# Worked Example: Fitting a Nanobody to a Strand Surface Rich in Tryptophan

The target is a DUF3052 family protein from Actinomycetes. The binder covers a largely hydrophobic face built from strands: Val4 to Trp8, then Trp34 and Leu36, then Ile66 to Ala69, with Trp72 close by. Exposed backbone along these strands can also form hydrogen bonds. Charged residues, among them Arg10, Asp13 and Lys39, lie around the edges.

The binder is a nanobody, which meets its target through three loops, CDR1, CDR2 and CDR3. In the starting design, CDR2 lies over Trp34, Ala68 and Ala69, while CDR3 runs beside Val4, Val6 and Trp8, pairing with their backbone. Residues are numbered sequentially along each chain, not by an antibody scheme. The structures are modelled and the effects on binding are computed; none of them is a laboratory measurement.

Target sequence: MADVVVLWWREDDGDLFDALTDALTSLADEGVVWLLVPKSGRPGHVEPGDVTEVAPTAGLSQTSSISAAKDWSGIRLVTPKAARSKR

Starting binder sequence: QVQLQESGGGLVQAGGSLRVSCAASGRTSDINIMAWFRQAPGKEREFLAAMVLEELPVYGDSVRGRFTISRDYAKNSVDLQLDGLRPEDTAVYYCAAVLGPRVVSLGNLEGYWGQGTQVTVSS

This is the structural model for those sequences.
Amino acid sequence: MADVVVLWWREDDGDLFDALTDALTSLADEGVVWLLVPKSGRPGHVEPGDVTEVAPTAGLSQTSSISAAKDWSGIRLVTPKAARSKR
Amino acid sequence: QVQLQESGGGLVQAGGSLRVSCAASGRTSDINIMAWFRQAPGKEREFLAAMVLEELPVYGDSVRGRFTISRDYAKNSVDLQLDGLRPEDTAVYYCAAVLGPRVVSLGNLEGYWGQGTQVTVSS
Repeated sequence: MADVVVLWWREDDGDLFDALTDALTSLADEGVVWLLVPKSGRPGHVEPGDVTEVAPTAGLSQTSSISAAKDWSGIRLVTPKAARSKR
Repeated sequence: QVQLQESGGGLVQAGGSLRVSCAASGRTSDINIMAWFRQAPGKEREFLAAMVLEELPVYGDSVRGRFTISRDYAKNSVDLQLDGLRPEDTAVYYCAAVLGPRVVSLGNLEGYWGQGTQVTVSS
């Protein structure tokens, strides 16, 4: 069964690659990670380009980025299997 | 310290629609996620949708775009609109709320749970 992990991450929480690979250990093969990052101008903000560069190295594809709250963006990251249609 | 009350369940014919609502009371300011699950007899509890923080909807794969989560600020509730209902959607629908943690798996959610509301879809 596919699973969803929600992960709050700030710039000073360490290495994004490590955070994503740790989240993946909790996911089924067809899982989705919703990465919540502070918006520009907020403490711990994360540049969108940093996520775009790192996610593929962890085996994840970004499919969308939308606002989650005044201070938070939500970035949807999928595994290759989760991107496929189910029959 | 947080209580959840589901409402809006009932009997509906296949192809019909229902809206289920989850109202939270108590110390609600720390709730980060309000989520909907369902459980049919003899089956595992299944994640349907979550409202993450204020405005981020997150959906499970099984709903196929038929279910929509939203906030109703007038009622202070998180609602799940169930469209295109089929007999296999028959289940108890549960609301859950999560406070505080930085990492949450929606497949194995720990938090506060409501008592559930029955949705029955007849052919």

## P57L/V104F

This step changes Pro57 in CDR2 and Val104 in CDR3 of the starting design. With P57L/V104F, the predicted affinity of the binder for the target falls. Pro57 only grazes the target's Trp34, and Leu57 has no lasting contact. Phe104 keeps the backbone hydrogen bond to the target's Val6 and adds contact with Trp8. Meanwhile the binder's unedited Glu55 loses its hydrogen bond to Ser67. The larger Phe104 side chain may disturb the fit, though the two edits cannot be separated. The starting design remains the best design so far.

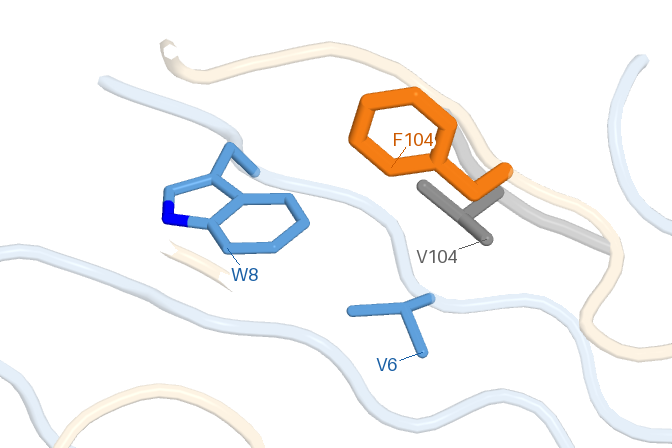
Close-up of V104F near the target's Val6 and Trp8, with the old side chain in gray, the new one in orange and the target's residues in blue. Here and below, any dashes link polar atoms that lie close in one sampled model; some don't hold up in repeat predictions, and the text doesn't count them.

## V52I/E55R

Two CDR2 residues change here, Val52 and Glu55. The predicted effect of V52I/E55R on binding is favorable. Ile52 keeps the contacts of Val52 with the target's Val6 and Trp8 and extends to Leu36. Arg55 retains the backbone hydrogen bond to Ala68, and its side chain hydrogen-bonds to both the side chain and the backbone of Ser67. It also sits near Lys39, a like charge that should count against it. The likely gain is from added hydrophobic contact and hydrogen bonding, in shares that cannot be assigned. Both edits are carried forward.

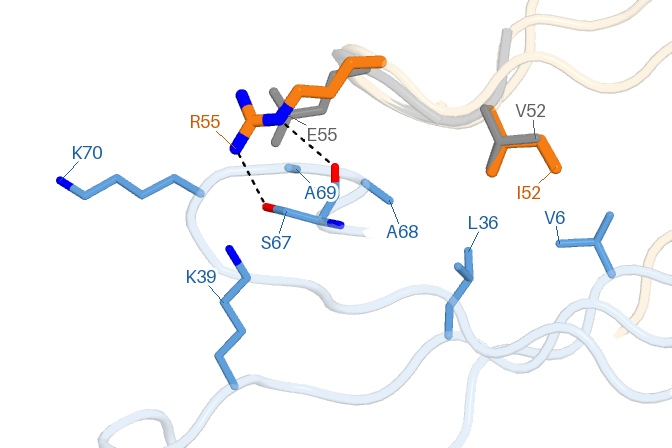
Close-up of E55R and V52I, with the target's Val6, Leu36, Lys39, Ser67, Ala68, Ala69 and Lys70.

## P101A/R102N/L106F

Three CDR3 residues change: Pro101, Arg102 and Leu106. With P101A/R102N/L106F, the association of this binder with the target is predicted to hold at about the same level. Ala101 touches the target's Trp8 as lightly as Pro101 did. Asn102 forms a backbone hydrogen bond with Trp8, and Phe106 keeps both the backbone bond to Val4 and the contacts with Val4 and Val6. Phe is hydrophobic like Leu, which probably helps it stand in at position 106. The best design so far is unchanged.

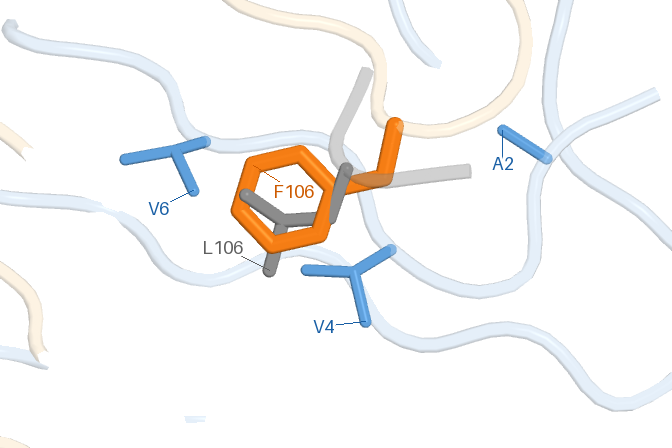
Close-up of L106F, with the target's Ala2, Val4 and Val6.

## L53D/L106V

This step pairs an edit in CDR2, at Leu53, with one in CDR3, at Leu106. Owing to L53D/L106V, the complex is predicted to weaken greatly. Leu53 lies against the target's Trp8, Ala68, Ala69 and Trp72, and Leu106 against Val4 and Val6. The new complex is not modelled with confidence, so its contacts cannot be read. A charged Asp53 in such hydrophobic surroundings is a plausible cause, but L106V may contribute. Neither edit is kept.

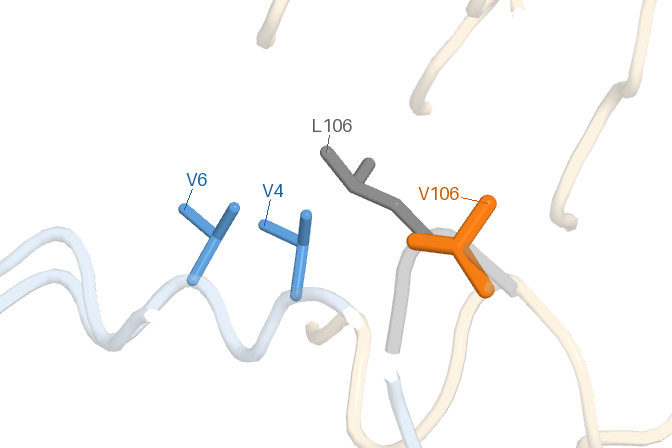
Close-up of L106V, with the target's Val4 and Val6.

## I52W/L56I/L106V

Here Ile52 and Leu56 change in CDR2, and Leu106 in CDR3. With I52W/L56I/L106V, the predicted affinity of the binder for the target falls sharply. Before the edits, Ile52 touches the target's Val6, Trp8 and Leu36, Leu56 touches Trp34, Ile66 and Ala68, and Leu106 covers Val4 and Val6. Again the model offers no reliable placement afterwards. All three new residues are hydrophobic, so lost polarity matching is not the issue; Trp52 may simply be too large for its site. The best design so far stands.

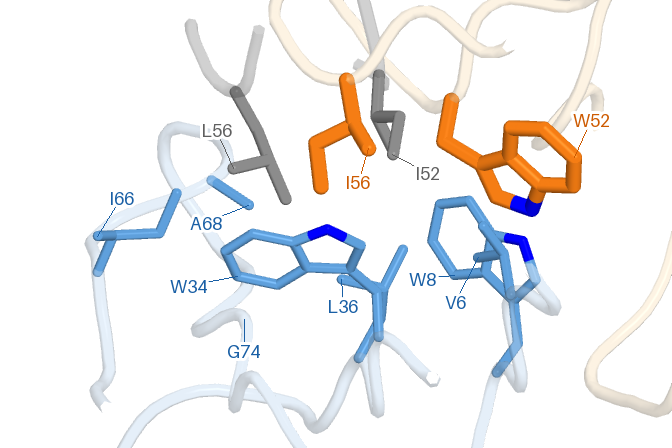
Close-up of I52W and L56I, with the target's Val6, Trp8, Trp34, Leu36, Ile66, Ala68 and Gly74.

## I52L/R55D/V58R

All three edits fall in CDR2, at Ile52, Arg55 and Val58. The predicted effect of I52L/R55D/V58R on binding is strongly detrimental. Leu52 keeps contact with the target's Val6 but not with Trp8 or Leu36. Asp55 holds the backbone hydrogen bond to Ala68 but loses both side-chain bonds to Ser67. Arg58 still meets Trp34 but no longer Val4, and the neighboring Glu54 loses its own backbone bond to Ala68. The shorter Asp side chain probably cannot replace Arg55's reach, though the blame is shared among three edits. None is carried forward.

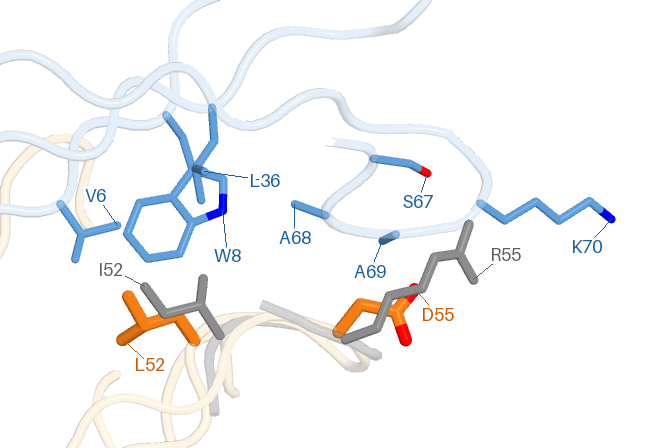
Close-up of R55D and I52L, with the target's Val6, Trp8, Leu36, Ser67, Ala68, Ala69 and Lys70.

## G100N/G107Q

Two glycines in CDR3 change, Gly100 and Gly107. With G100N/G107Q, the association of this binder with the target is predicted to improve. Neither glycine has a lasting contact with the target, and Asn100 gains none. Gln107, however, lies against the target's Asp3, and its side chain hydrogen-bonds to the backbone of Asp3 and Val4. Some contacts elsewhere disappear: Ile33 leaves Val6, and Leu53 leaves Trp8. The new polar contacts of Gln107 are the likeliest source of the gain, but Asn100 is untested alone. Both edits join the best design so far.

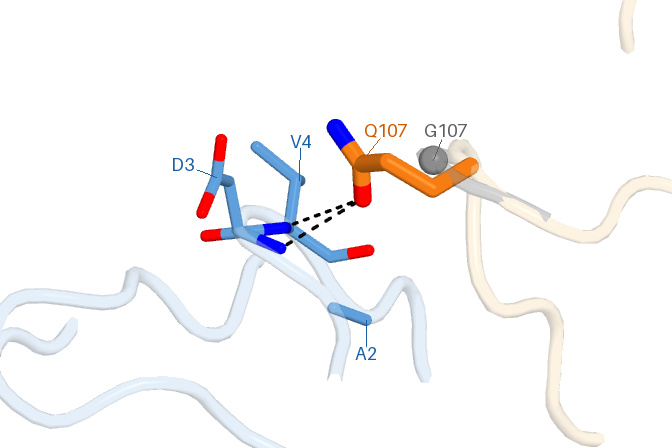
Close-up of G107Q, with the target's Ala2, Asp3 and Val4.

## L53I/R102N

This step edits Leu53 in CDR2 and Arg102 in CDR3. Owing to L53I/R102N, the complex is predicted to stay about as strong as before. Ile53 keeps contact with the target's Ala69 and Trp72, and exchanges Ala68 for Leu36. Asn102 keeps the backbone hydrogen bond to Trp8. Ile and Leu are similar in size and both hydrophobic, which probably explains why the swap at 53 costs little. The best design so far does not change.

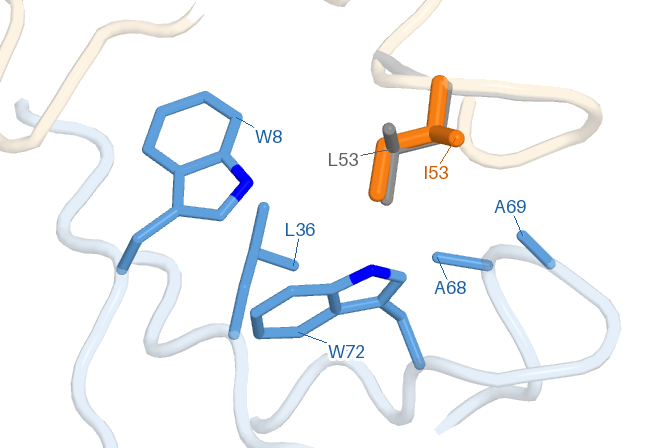
Close-up of L53I, with the target's Trp8, Leu36, Ala68, Ala69 and Trp72.

## R102K/L106P

Both edits are in CDR3, at Arg102 and Leu106. With R102K/L106P, the predicted affinity of the binder for the target falls. Lys102 preserves both the positive charge and the backbone hydrogen bond to the target's Trp8. Pro106 still touches Val4 and Val6 but loses the backbone bond to Val4. Proline has no backbone N–H to give, which likely accounts for part of the loss. A new side-chain hydrogen bond from Ser105 to the backbone of Val4 does not make up for it. The edits are set aside.

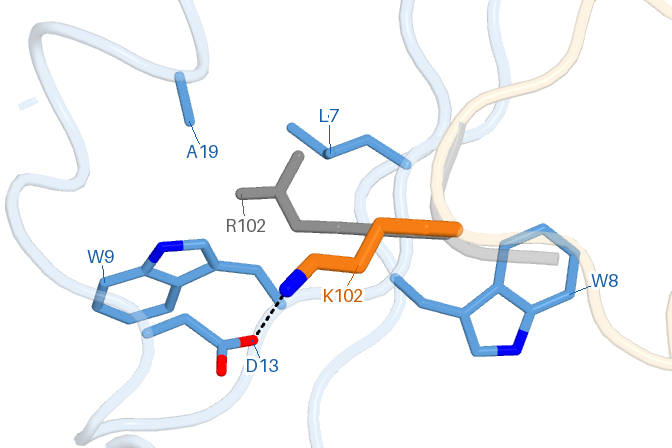
Close-up of R102K, with the target's Leu7, Trp8, Trp9, Asp13 and Ala19.

## I33P/V58W/R102G

One residue changes in each loop: Ile33 in CDR1, Val58 in CDR2 and Arg102 in CDR3. The predicted effect of I33P/V58W/R102G on binding is strongly detrimental. Pro33 retains only a slight touch on the target's Trp8, where Ile33 made firm contact. Trp58 keeps Val4 and Trp34 and adds Val32, while Gly102 keeps its backbone hydrogen bond to Trp8. The lost contact at position 33 may contribute, but the contacts alone do not explain so large a drop. The best design so far is retained.

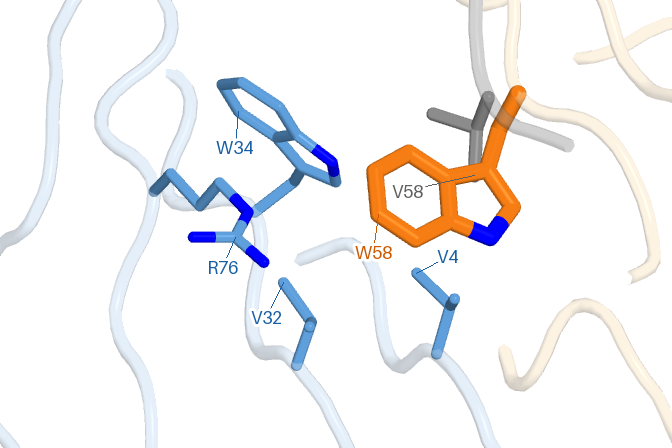
Close-up of V58W, with the target's Val4, Val32, Trp34 and Arg76.

## N32D/V58I/S105L

Again each loop receives one edit: Asn32 in CDR1, Val58 in CDR2 and Ser105 in CDR3. With N32D/V58I/S105L, the association of this binder with the target is predicted to improve. Asp32 has a weaker hold on the target's Trp8 than Asn32 did. Ile58 keeps the contacts with Val4 and Trp34. Leu105 goes from a light touch on Ala2 and Val4 to fuller contact with Ala2, Val5 and Ser26. That added hydrophobic contact is the likeliest benefit, although no edit is tested alone. All three are carried forward.

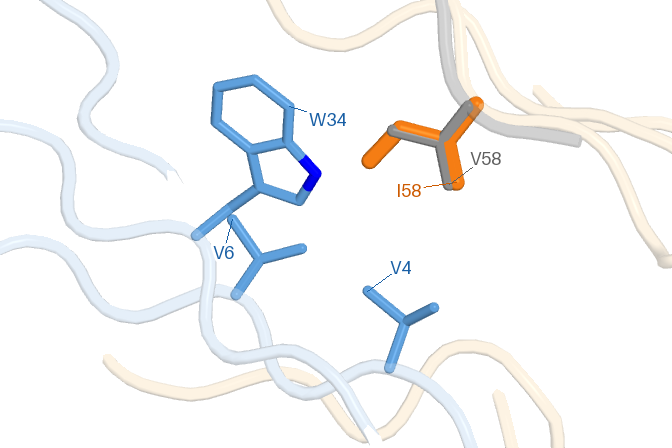
Close-up of V58I, with the target's Val4, Val6 and Trp34.

## P101A/V103G/N108K

Three CDR3 residues change: Pro101, Val103 and Asn108. Owing to P101A/V103G/N108K, the complex is predicted to remain about as strong as before. Ala101 keeps the contact with the target's Trp8. Val103 and Gly103 both touch the target only lightly, and Lys108 gives up a marginal contact with Met1 and Ala2. Nearby, Leu105 shifts from Ala2 and Ser26 toward Asp3. The edited side chains seem to carry little of the interface, which would fit the small effect. The best design so far stays in place.

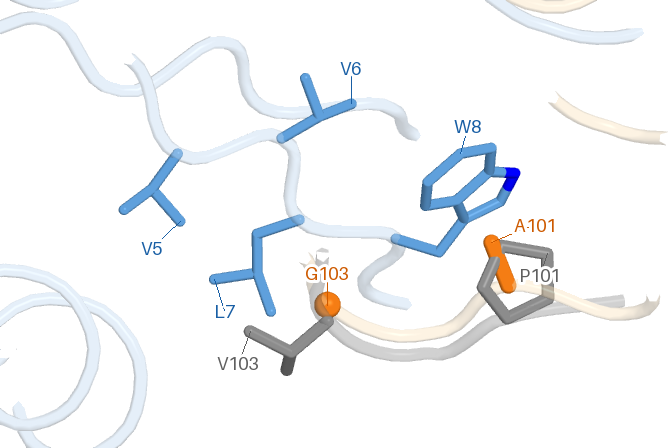
Close-up of V103G and P101A, with the target's Val5, Val6, Leu7 and Trp8.

## E54R/P101R

This step places an arginine at Glu54 in CDR2 and another at Pro101 in CDR3. With E54R/P101R, the predicted affinity of the binder for the target falls. Arg54 keeps the backbone hydrogen bond to the target's Ala68 but loses contact with Ala69. Arg101 only skims Trp8, where Pro101 sits firmly. The neighboring Arg55 also loses its side-chain bond to the backbone of Ser67. Exchanging compact Pro101 for a long, charged side chain probably suits this hydrophobic spot poorly, but E54R may share the cost. Neither edit is kept.

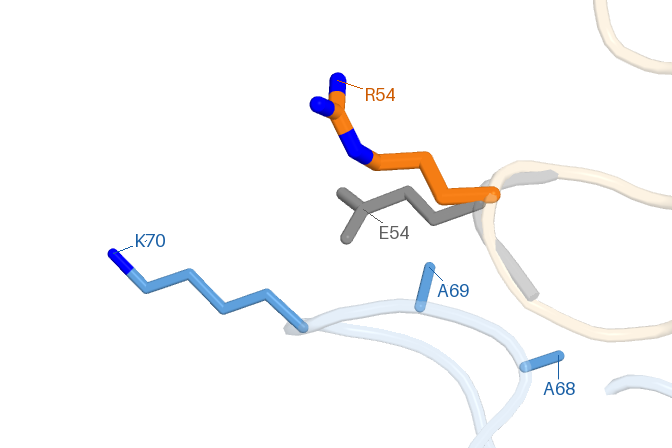
Close-up of E54R, with the target's Ala68, Ala69 and Lys70.

## R55E/L99D/Q107G

The edits are at Arg55 in CDR2 and at Leu99 and Gln107 in CDR3. The predicted effect of R55E/L99D/Q107G on binding is detrimental. Glu55 keeps the backbone hydrogen bond to the target's Ala68 but loses both side-chain bonds to Ser67 and the contact with Ala69. Gly107 loses every contact Gln107 made with Asp3 and Val4. Position 99 has no lasting contact before or after. The missing polar contacts plausibly explain the decline, with no way to divide it. The best design so far is unchanged.

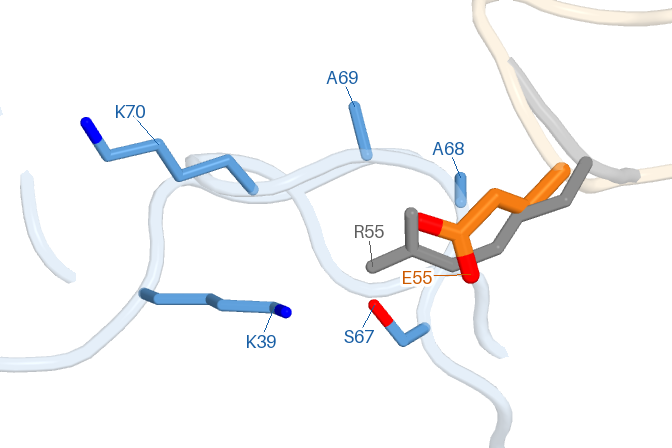
Close-up of R55E in the R55E/L99D/Q107G step, with the target's Lys39, Ser67, Ala68, Ala69 and Lys70.

## R55E/I58V/Q107G

R55E and Q107G appear again, now with I58V in CDR2. With R55E/I58V/Q107G, the association of this binder with the target is predicted to deteriorate. The same side-chain hydrogen bonds disappear: those of Arg55 to Ser67, and those of Gln107 to the backbone of Asp3 and Val4. Val58 touches the target's Val4 and Trp34, just as Ile58 does. The shared pair, R55E and Q107G, is the likelier cause, since the contacts at 58 do not change. The edits are not carried forward.

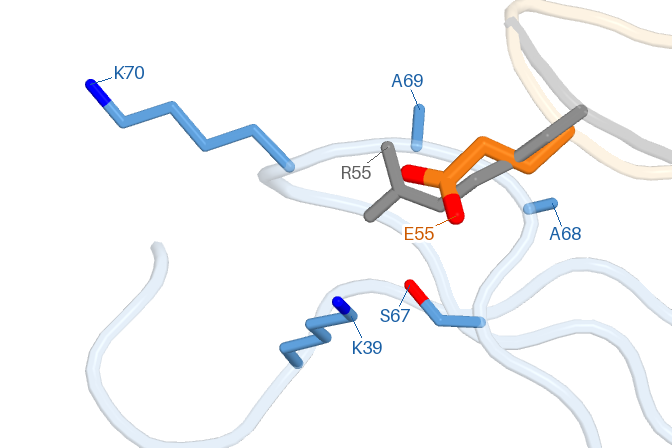
Close-up of R55E in the R55E/I58V/Q107G step, with the target's Lys39, Ser67, Ala68, Ala69 and Lys70.

## I58M/V104I

This step edits Ile58 in CDR2 and Val104 in CDR3. Owing to I58M/V104I, the complex is predicted to weaken. Met58 keeps the target's Val4 and Trp34 and adds Val6. Ile104 keeps the backbone hydrogen bond to Val6 and adds Trp8. The contacts grow, so they do not explain the loss; the extra bulk at 104 may strain the fit. The best design so far keeps Ile58 and Val104.

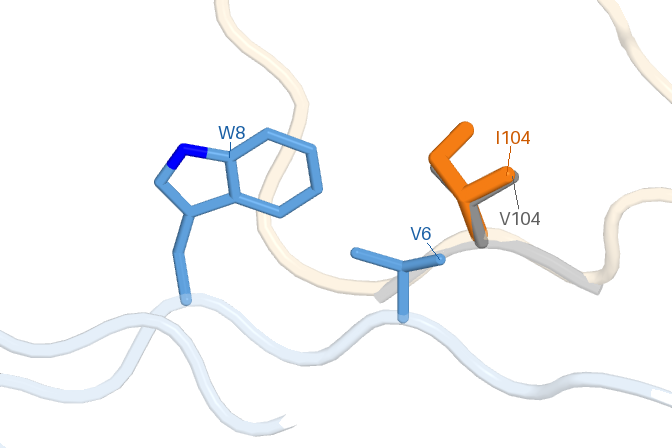
Close-up of V104I, with the target's Val6 and Trp8.

## The Final Design

The overall best is the design formed at the N32D/V58I/S105L step. It combines those edits with V52I, E55R, G100N and G107Q, and its predicted binding is far better than that of the starting design.

Final binder sequence: QVQLQESGGGLVQAGGSLRVSCAASGRTSDIDIMAWFRQAPGKEREFLAAMILERLPIYGDSVRGRFTISRDYAKNSVDLQLDGLRPEDTAVYYCAAVLNPRVVLLQNLEGYWGQGTQVTVSS

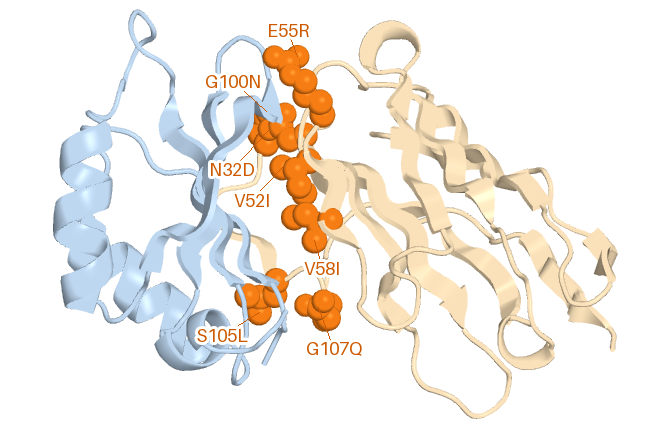
The whole final complex, with the target in pale blue, the binder in pale orange and the side chains that differ from the start as orange spheres.

## What This Target Wants from a Binder

The predictions favor a hydrophobic CDR2 over the target's strands. Position 52 does best with Ile, touching Val6 and Trp8; steps with Leu or Trp there do far worse. Position 53 accepts Leu or Ile near Ala68, Ala69 and Trp72, while Asp appears in a failing pair. At 58, Ile or Val suits Val4 and Trp34, whereas Arg, Trp and Met all appear in losing combinations.

Position 55 favors Arg, whose side chain hydrogen-bonds to Ser67; every step that replaces it with an acid is predicted to bind less well, though always alongside other edits.

In CDR3, backbone pairing with Val4, Val6 and Trp8 is central. Position 106 wants Leu, with Phe a tolerated substitute, and Pro is best avoided because it loses the bond to Val4. Val104 is best left small, since both larger replacements come with losses. Gln107 suits the backbone of Asp3 and Val4, and Leu105 adds hydrophobic contact. Pro or Ala serves at 101, but Arg there is doubtful. Position 102 tolerates Asn, as its bond to Trp8 comes from the backbone.

Because every step combines edits, these preferences are best treated as predictions to test one residue at a time.